The binder covers a mixed surface on a BFN domain-containing protein from Lactobacillaceae. On one side, helices present a patch rich in leucine. Beside it run strands in which more leucines sit among polar and charged side chains, and loops add a threonine and an aspartate to the site.

Target sequence: MKQVAGTILSIDDGTPSFLVTVDQATGKYGFFNTTVSEDKTALASVLDELHNDLAIDLESLRLSELTTCELDAENISLFVFDHVQVDASLESKASAHGLAFVQGNKLHELFHDVKFDAAPVFD

Starting binder, a helical minibinder of 65 residues: SRMRRQVREVLRIVRDLLNANILVTRETVEIAIRHKGGEPSEEFFRRLREEAAKDPELREVFRRI

All structures and outcomes here come from computational prediction, and real binding may differ. Each trial changes only the binder and is compared with the working design, the best variant up to that point.

## Trial 1: positions 21 and 31

Changing asparagine 21 to glycine and isoleucine 31 to arginine makes predicted binding much stronger. The starting binder cannot be placed reliably on the target, but this variant can. Arg31, on the binder's second helix, lies against target Ser64, hydrogen bonds to its backbone and forms a salt bridge with target Glu65. An isoleucine side chain can make neither polar interaction. Gly21, in the loop after the first helix, only grazes target Glu59, though its flexibility may help the chain turn. The two contributions cannot be separated, and both changes enter the working design.

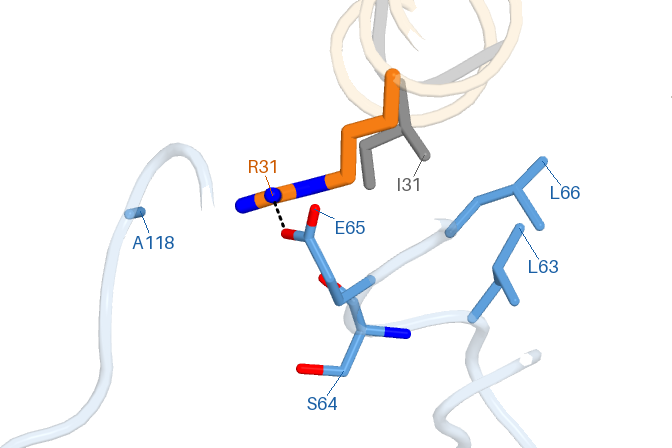
Isoleucine 31 to arginine, with the old side chain in gray, the new one in orange and target residues, including Ser64 and Glu65, in blue. These views use one predicted model apiece and draw its polar contacts as dashes; the discussion ignores those that don't recur across predictions.

## Trial 2: position 23

With leucine 23 to tyrosine, computed binding goes down. Either side chain at this loop position rests against target Arg62, and binder Leu17 even gains a contact with target Leu63, so the contacts do not explain the loss. The binder keeps Leu23.

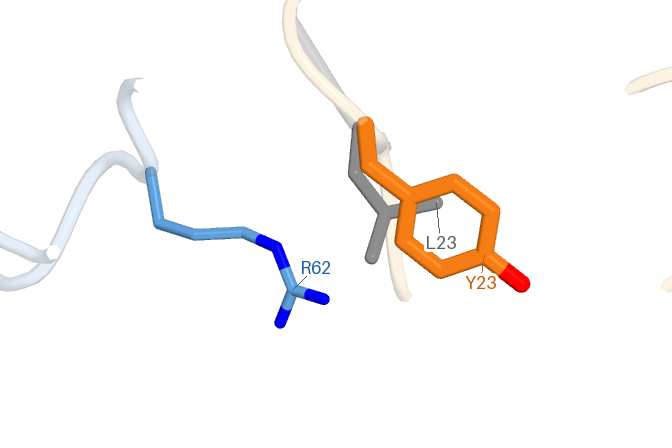
Leucine 23 to tyrosine, beside target Arg62.

## Trial 3: positions 13 and 28

Isoleucine 13 to leucine and threonine 28 to lysine together make the modelled interaction much weaker, leaving no dependable placement. In the working design, Ile13 on the first helix brushes target Leu43 and Leu66, while Thr28 on the second brushes target Leu63. A charged lysine may suit these nonpolar surroundings poorly, or the altered branching at 13 may disturb packing. Neither change is kept.

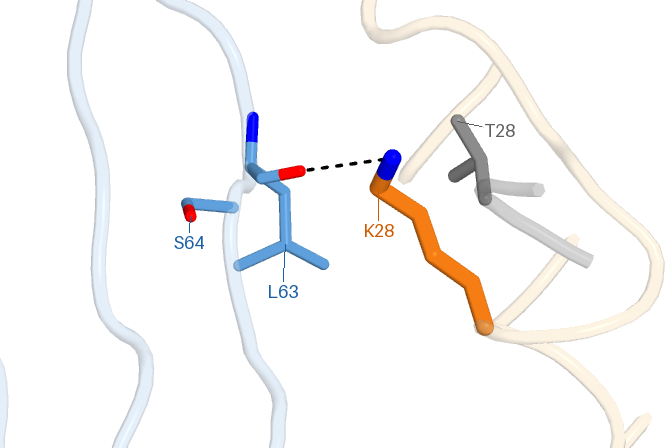
Threonine 28 to lysine, with target Leu63 and Ser64.

## Trial 4: positions 13, 16 and 34

The combination of isoleucine 13 to valine, aspartate 16 to glutamate and arginine 34 to lysine is far inferior by the score. Beforehand, Asp16 on the binder's first helix hydrogen bonds to target Thr41 and lies against both it and target Leu43. Binder Ile13 makes only light contacts, as does Arg34, which reaches from the second helix to target Asp117. Afterwards, the binder's position is uncertain. Every charge is preserved, which suggests that length or shape matters at one or more of these sites. All three changes are dropped.

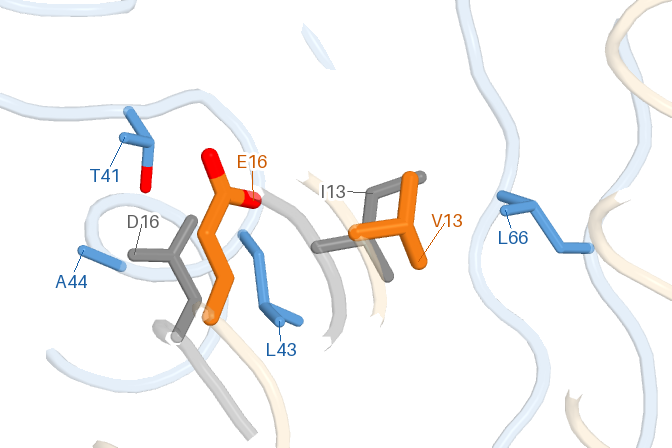
Aspartate 16 to glutamate and isoleucine 13 to valine, with target Thr41, Leu43 and Leu66.

## Trial 5: positions 13 and 23

After isoleucine 13 to valine and leucine 23 to alanine, computed binding goes down sharply, and no reliable complex emerges. Both changes remove nonpolar bulk, one near target Leu43 and Leu66, the other against target Arg62. Lost packing is a plausible cause, though it cannot be assigned to either site. The working design stands.

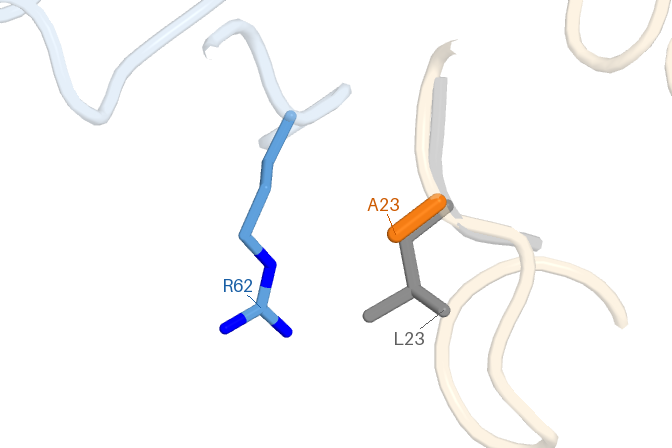
Leucine 23 to alanine, next to target Arg62.

## Trial 6: positions 16 and 35

This trial changes aspartate 16 to asparagine and histidine 35 to leucine, and predicted binding is far weaker. His35, on the binder's second helix, contacts target Leu66, Thr67 and Ser77 in the working design, with a hydrogen bond to the serine that leucine cannot make. Asparagine keeps the shape of binder Asp16 but removes the charge beside target Thr41. The variant has no trustworthy placement to show which matters more, and it is set aside.

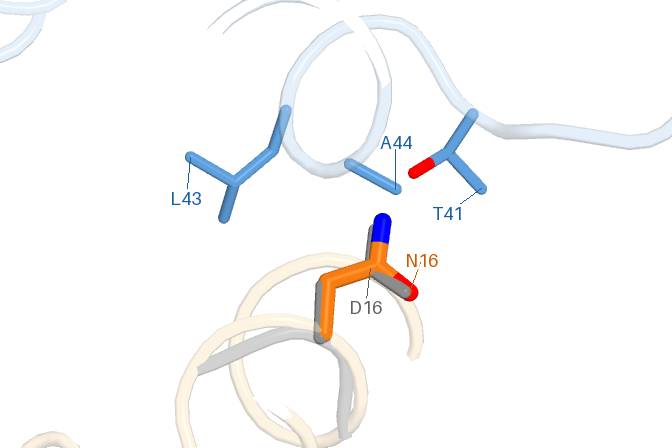
Aspartate 16 to asparagine, overlaid on the working design's pose near target Thr41, Leu43 and Ala44.

## Trial 7: positions 17, 20 and 35

With leucine 17 to phenylalanine, alanine 20 to glutamine and histidine 35 to tyrosine, the modelled interaction gets much weaker. Binder Leu17 and Ala20, both on the first helix, originally sit against target Leu43 and Leu58 respectively, and binder His35 bonds to target Ser77. All three replacements are larger, so crowding is possible, but the variant cannot be positioned well enough to tell. None is retained.

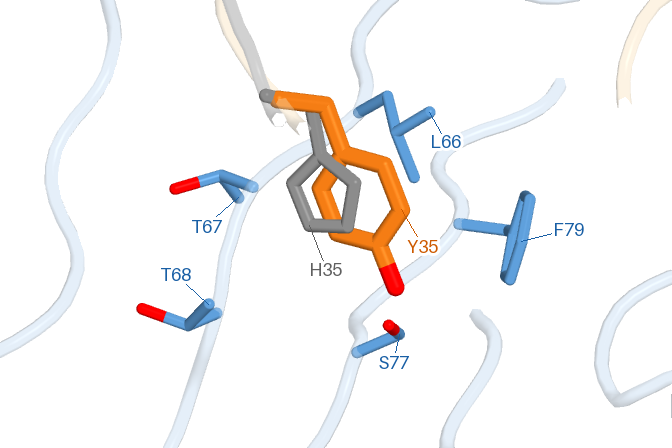
Histidine 35 to tyrosine, overlaid on the working design's pose near target Leu66, Thr67 and Ser77.

## Trial 8: positions 3, 23 and 35

Changing methionine 3 to arginine, leucine 23 to glutamate and histidine 35 to glycine makes predicted binding stronger. The contacts do not account for this. Binder position 3, early in the first helix, has no consistent partner on the target before or after. Binder Glu23 gives up the contact with target Arg62, and Gly35 loses the hydrogen bond to target Ser77, keeping just a light touch on target Leu66. The three changes pass into the working design together, although each need not be helpful.

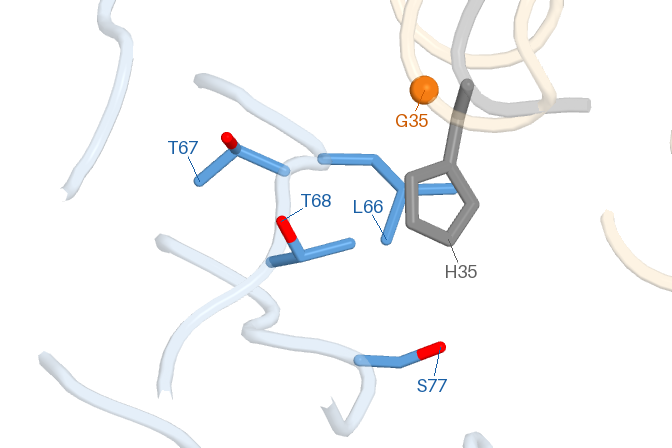
Histidine 35 to glycine, facing target Leu66, Thr67 and Ser77.

## Trial 9: position 22

Isoleucine 22 to valine sends computed binding down steeply. From the binder's loop, both side chains reach target Leu47 and Leu61, so the partners are unchanged. Valine is one carbon smaller, and the likely reading is that this hydrophobic spot needs to be filled closely. The binder keeps Ile22.

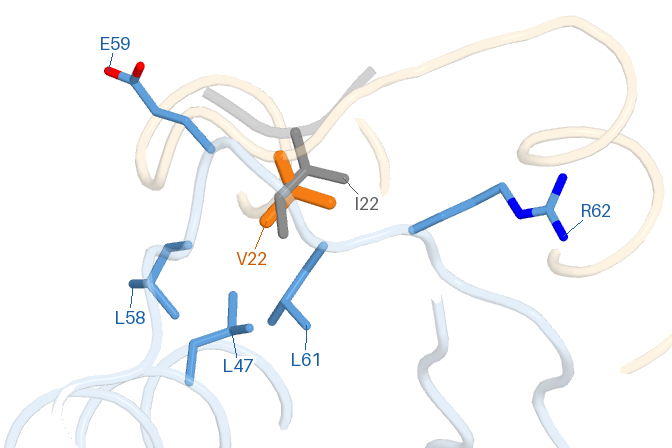
Isoleucine 22 to valine, among target Leu47, Leu58 and Leu61.

## Trial 10: positions 13, 20 and 35

A variant with isoleucine 13 to valine, alanine 20 to tyrosine and glycine 35 to glutamate is inferior by the score, despite many new contacts. Binder Tyr20 lies across target Ala44, Leu47 and Leu58 and hydrogen bonds to target Asp48. Binder Glu35 meets target Leu66 and Thr67 and bonds to target Ser77, while binder Glu23 gains a salt bridge with target Arg62. Against this, binder Val13 only skims target Leu43, where isoleucine now packs. That looser fit, or the cost of stripping water from the new polar groups, may outweigh the gains. The variant is dropped.

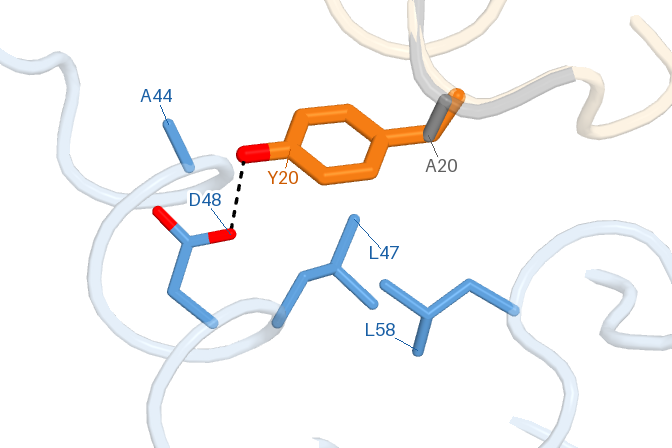
Alanine 20 to tyrosine, with target Ala44, Leu47, Asp48 and Leu58.

## Trial 11: position 16

With aspartate 16 to alanine alone, predicted binding is much weaker. The hydrogen bond to target Thr41 disappears, along with the packing against target Thr41 and Leu43. The binder settles in a different orientation, with its Ala16 against target Leu66. This suggests that the aspartate helps to register the first helix on the target, and it stays.

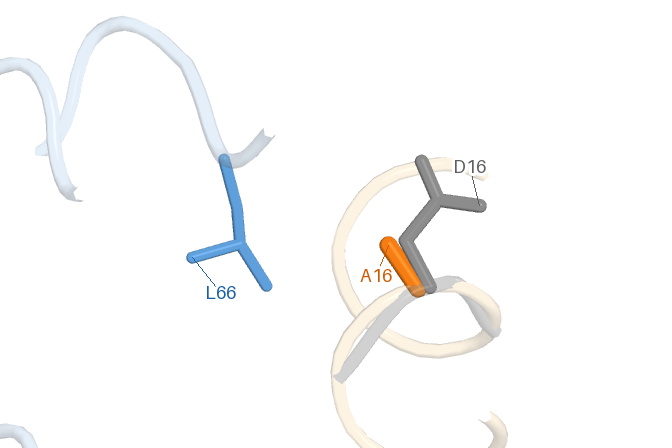
Aspartate 16 to alanine near target Leu66, with the old binder superimposed on the new pose.

## Trial 12: position 12

On changing arginine 12 to glutamate, the modelled interaction gets stronger. This residue on the binder's first helix rests against target Thr41 in both forms, and the only added contact is elsewhere, between binder Arg34 and target Asp117. Glutamate might ease repulsion within an arginine-rich helix, but the local contacts give no clear explanation. Glu12 is carried forward.

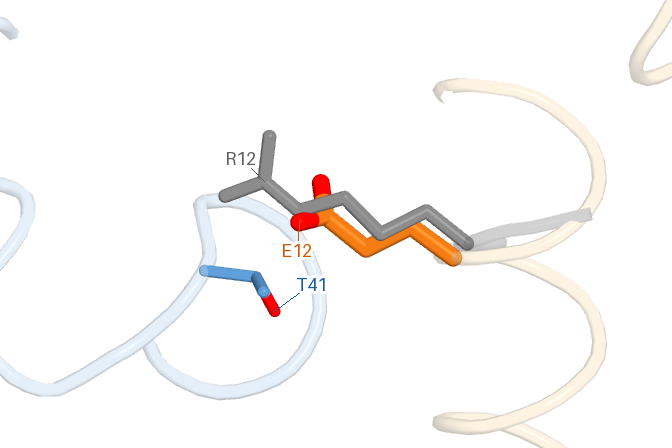
Arginine 12 to glutamate, beside target Thr41.

## Trial 13: position 3

Arginine 3 to methionine leaves computed binding about the same. Neither side chain engages the target consistently, which suggests that this position contributes little to the gain in trial 8. The working design keeps Arg3.

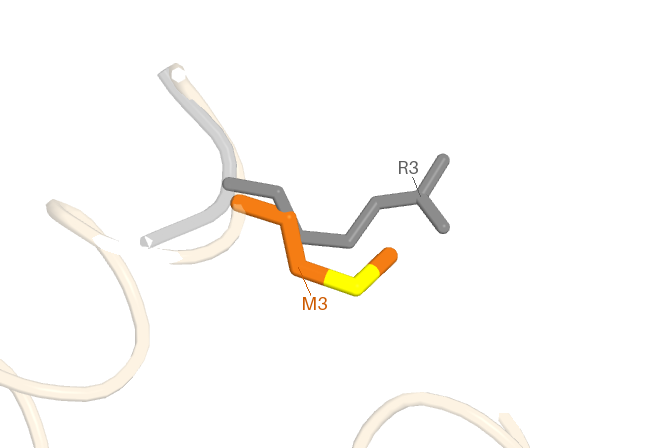
Arginine 3 to methionine, with no target residue near enough to show.

## Trial 14: position 17

Leucine 17 to arginine makes predicted binding far weaker, and the binder loses its well-defined position. The leucine it replaces lies against target Leu43. Arginine would bring a long, charged side chain into that hydrophobic contact, probably at a cost in both fit and solvation. Binder Leu17 remains.

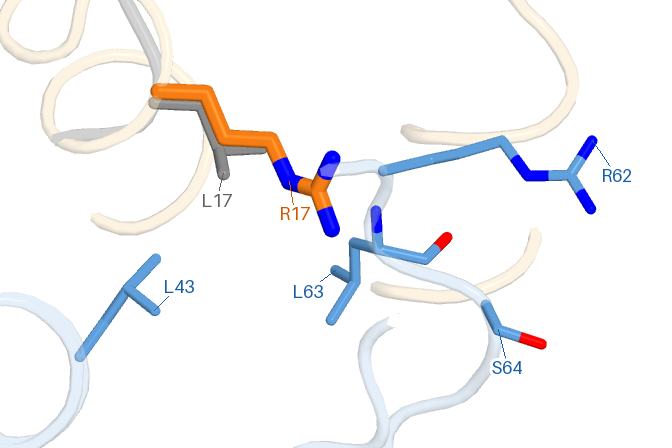
Leucine 17 to arginine, overlaid on the working design's pose near target Leu43, Arg62 and Leu63.

## Trial 15: position 61

With valine 61 to asparagine, the modelled interaction is essentially unchanged. The site is on the binder's fourth helix, where neither residue makes lasting contact with the target. The binder retains Val61.

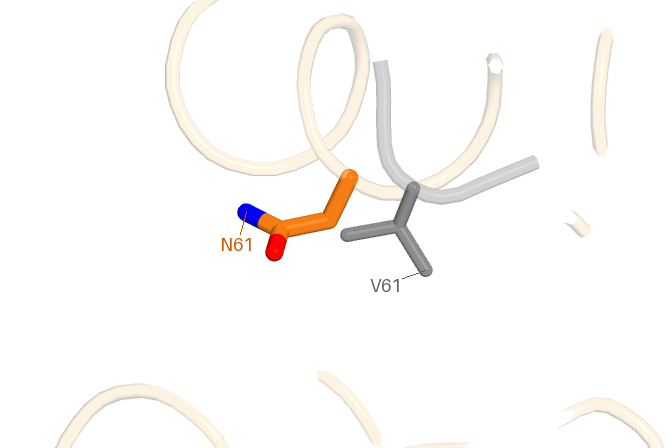
Valine 61 to asparagine, with no target residue close enough to appear.

## Trial 16: position 31

After arginine 31 to glutamate, computed binding goes down. Binder Arg31, although close to the positive target Arg62, lies on target Ser64 and hydrogen bonds to its backbone. Glutamate loses that bond, rests against target Glu65 and brings negative charge near both that residue and target Asp117. The lost bond and the repulsion probably both count, and the arginine stays.

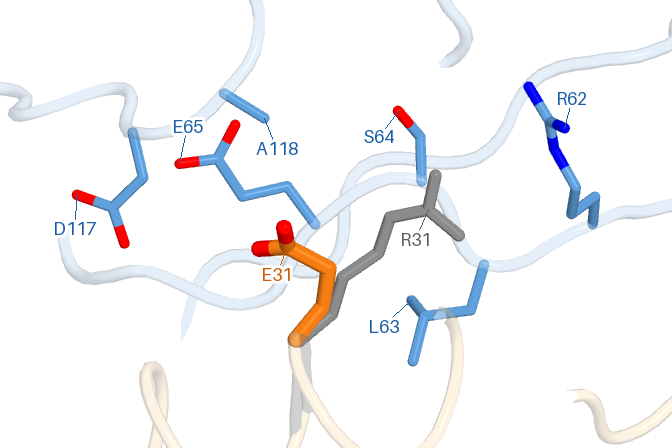
Arginine 31 to glutamate, with target Arg62, Ser64, Glu65 and Asp117.

## Trial 17: position 22

Isoleucine 22 to phenylalanine is far inferior by the score and yields no convincing complex. The ring is presumably too bulky for the space isoleucine occupies against target Leu47 and Leu61. Since the smaller valine also fares badly, hydrophobicity alone seems insufficient here, and binder Ile22 is kept.

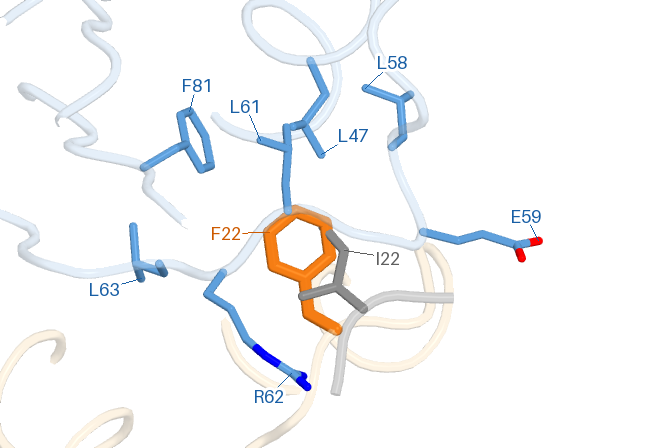
Isoleucine 22 to phenylalanine, among target Leu47, Leu58, Leu61 and Phe81.

## Trial 18: position 23

Changing glutamate 23 to leucine makes computed binding go up. The glutamate has no stable target partner, whereas leucine, the starting residue, again lies against target Arg62, whose long side chain offers nonpolar surface. Leu23 returns to the working design. Taken with trial 13, this points to binder Gly35 as the likely source of the gain in trial 8, although that change is not tested alone.

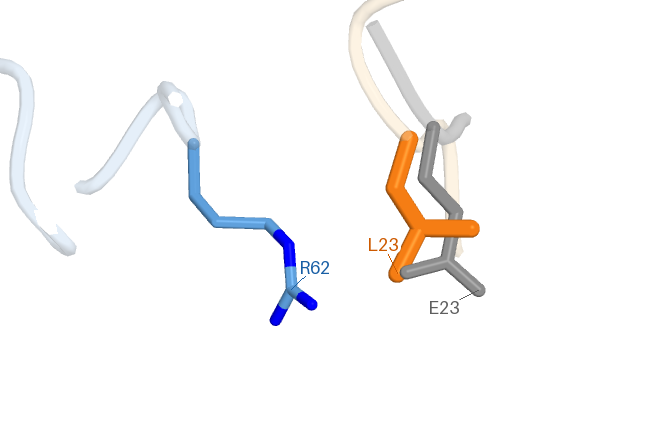
Glutamate 23 to leucine, beside target Arg62.

## Trial 19: positions 16, 31 and 34

With aspartate 16 to glutamate, arginine 31 to phenylalanine and arginine 34 to glutamate, predicted binding is much weaker. Binder Glu16 still contacts target Thr41 and Leu43 but lacks the hydrogen bond. Binder Phe31 covers target Ser64 and Glu65 without the arginine's hydrogen bond or salt bridge. Binder Glu34 replaces a salt bridge to target Asp117 with a like charge. Each site loses a polar interaction, so none can be singled out, and the changes are discarded.

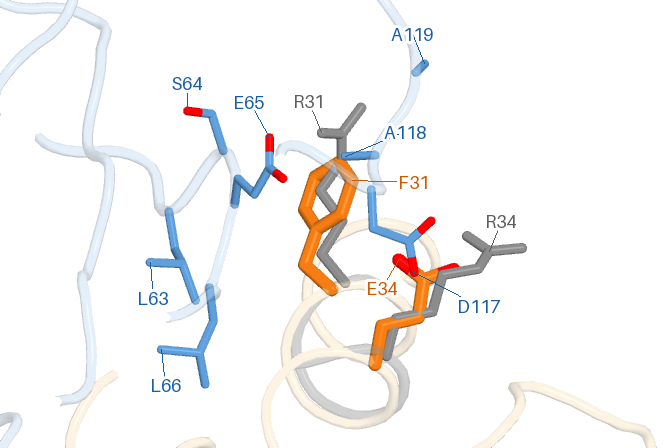
Arginine 31 to phenylalanine and arginine 34 to glutamate, with target Ser64, Glu65 and Asp117.

## What the predictions favor

The best variant is the working design from trial 18, with a confidently modelled interface and far stronger predicted binding than the start. It differs from the start by Arg3, Glu12, Gly21, Arg31 and Gly35.

Final binder sequence: SRRRRQVREVLEIVRDLLNAGILVTRETVERAIRGKGGEPSEEFFRRLREEAAKDPELREVFRRI

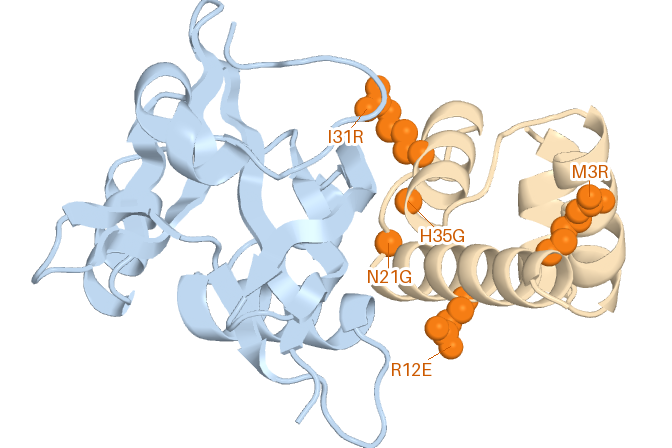
The whole final complex, with the target in pale blue, the binder in pale orange and the side chains that differ from the start as orange spheres.

The predictions favor closely fitted aliphatic side chains over the target's leucines. Binder Ile22 meets target Leu47 and Leu61, binder Leu17 meets target Leu43 and Leu63, and binder Leu23 lies along target Arg62. Binder Ile13, Ala20 and Thr28 extend this surface, though they are varied only in combinations, and binder Lys36, which contacts target Leu66, is untested.

Around that patch, they favor specific polar partners: binder Asp16 for target Thr41, binder Arg31 for the target's Ser64 backbone and Glu65, and, less directly supported, binder Arg34 for target Asp117. Glutamate is preferred to arginine at binder position 12. Glycine appears suitable at 21 and 35, while the changes tried at 3 and 61 matter little.

They disfavor shrinking or enlarging binder Ile22, putting arginine at 17, trimming Asp16 to alanine, and facing target Glu65 and Asp117 with acidic side chains. On this surface, extra contacts alone do not ensure stronger predicted binding.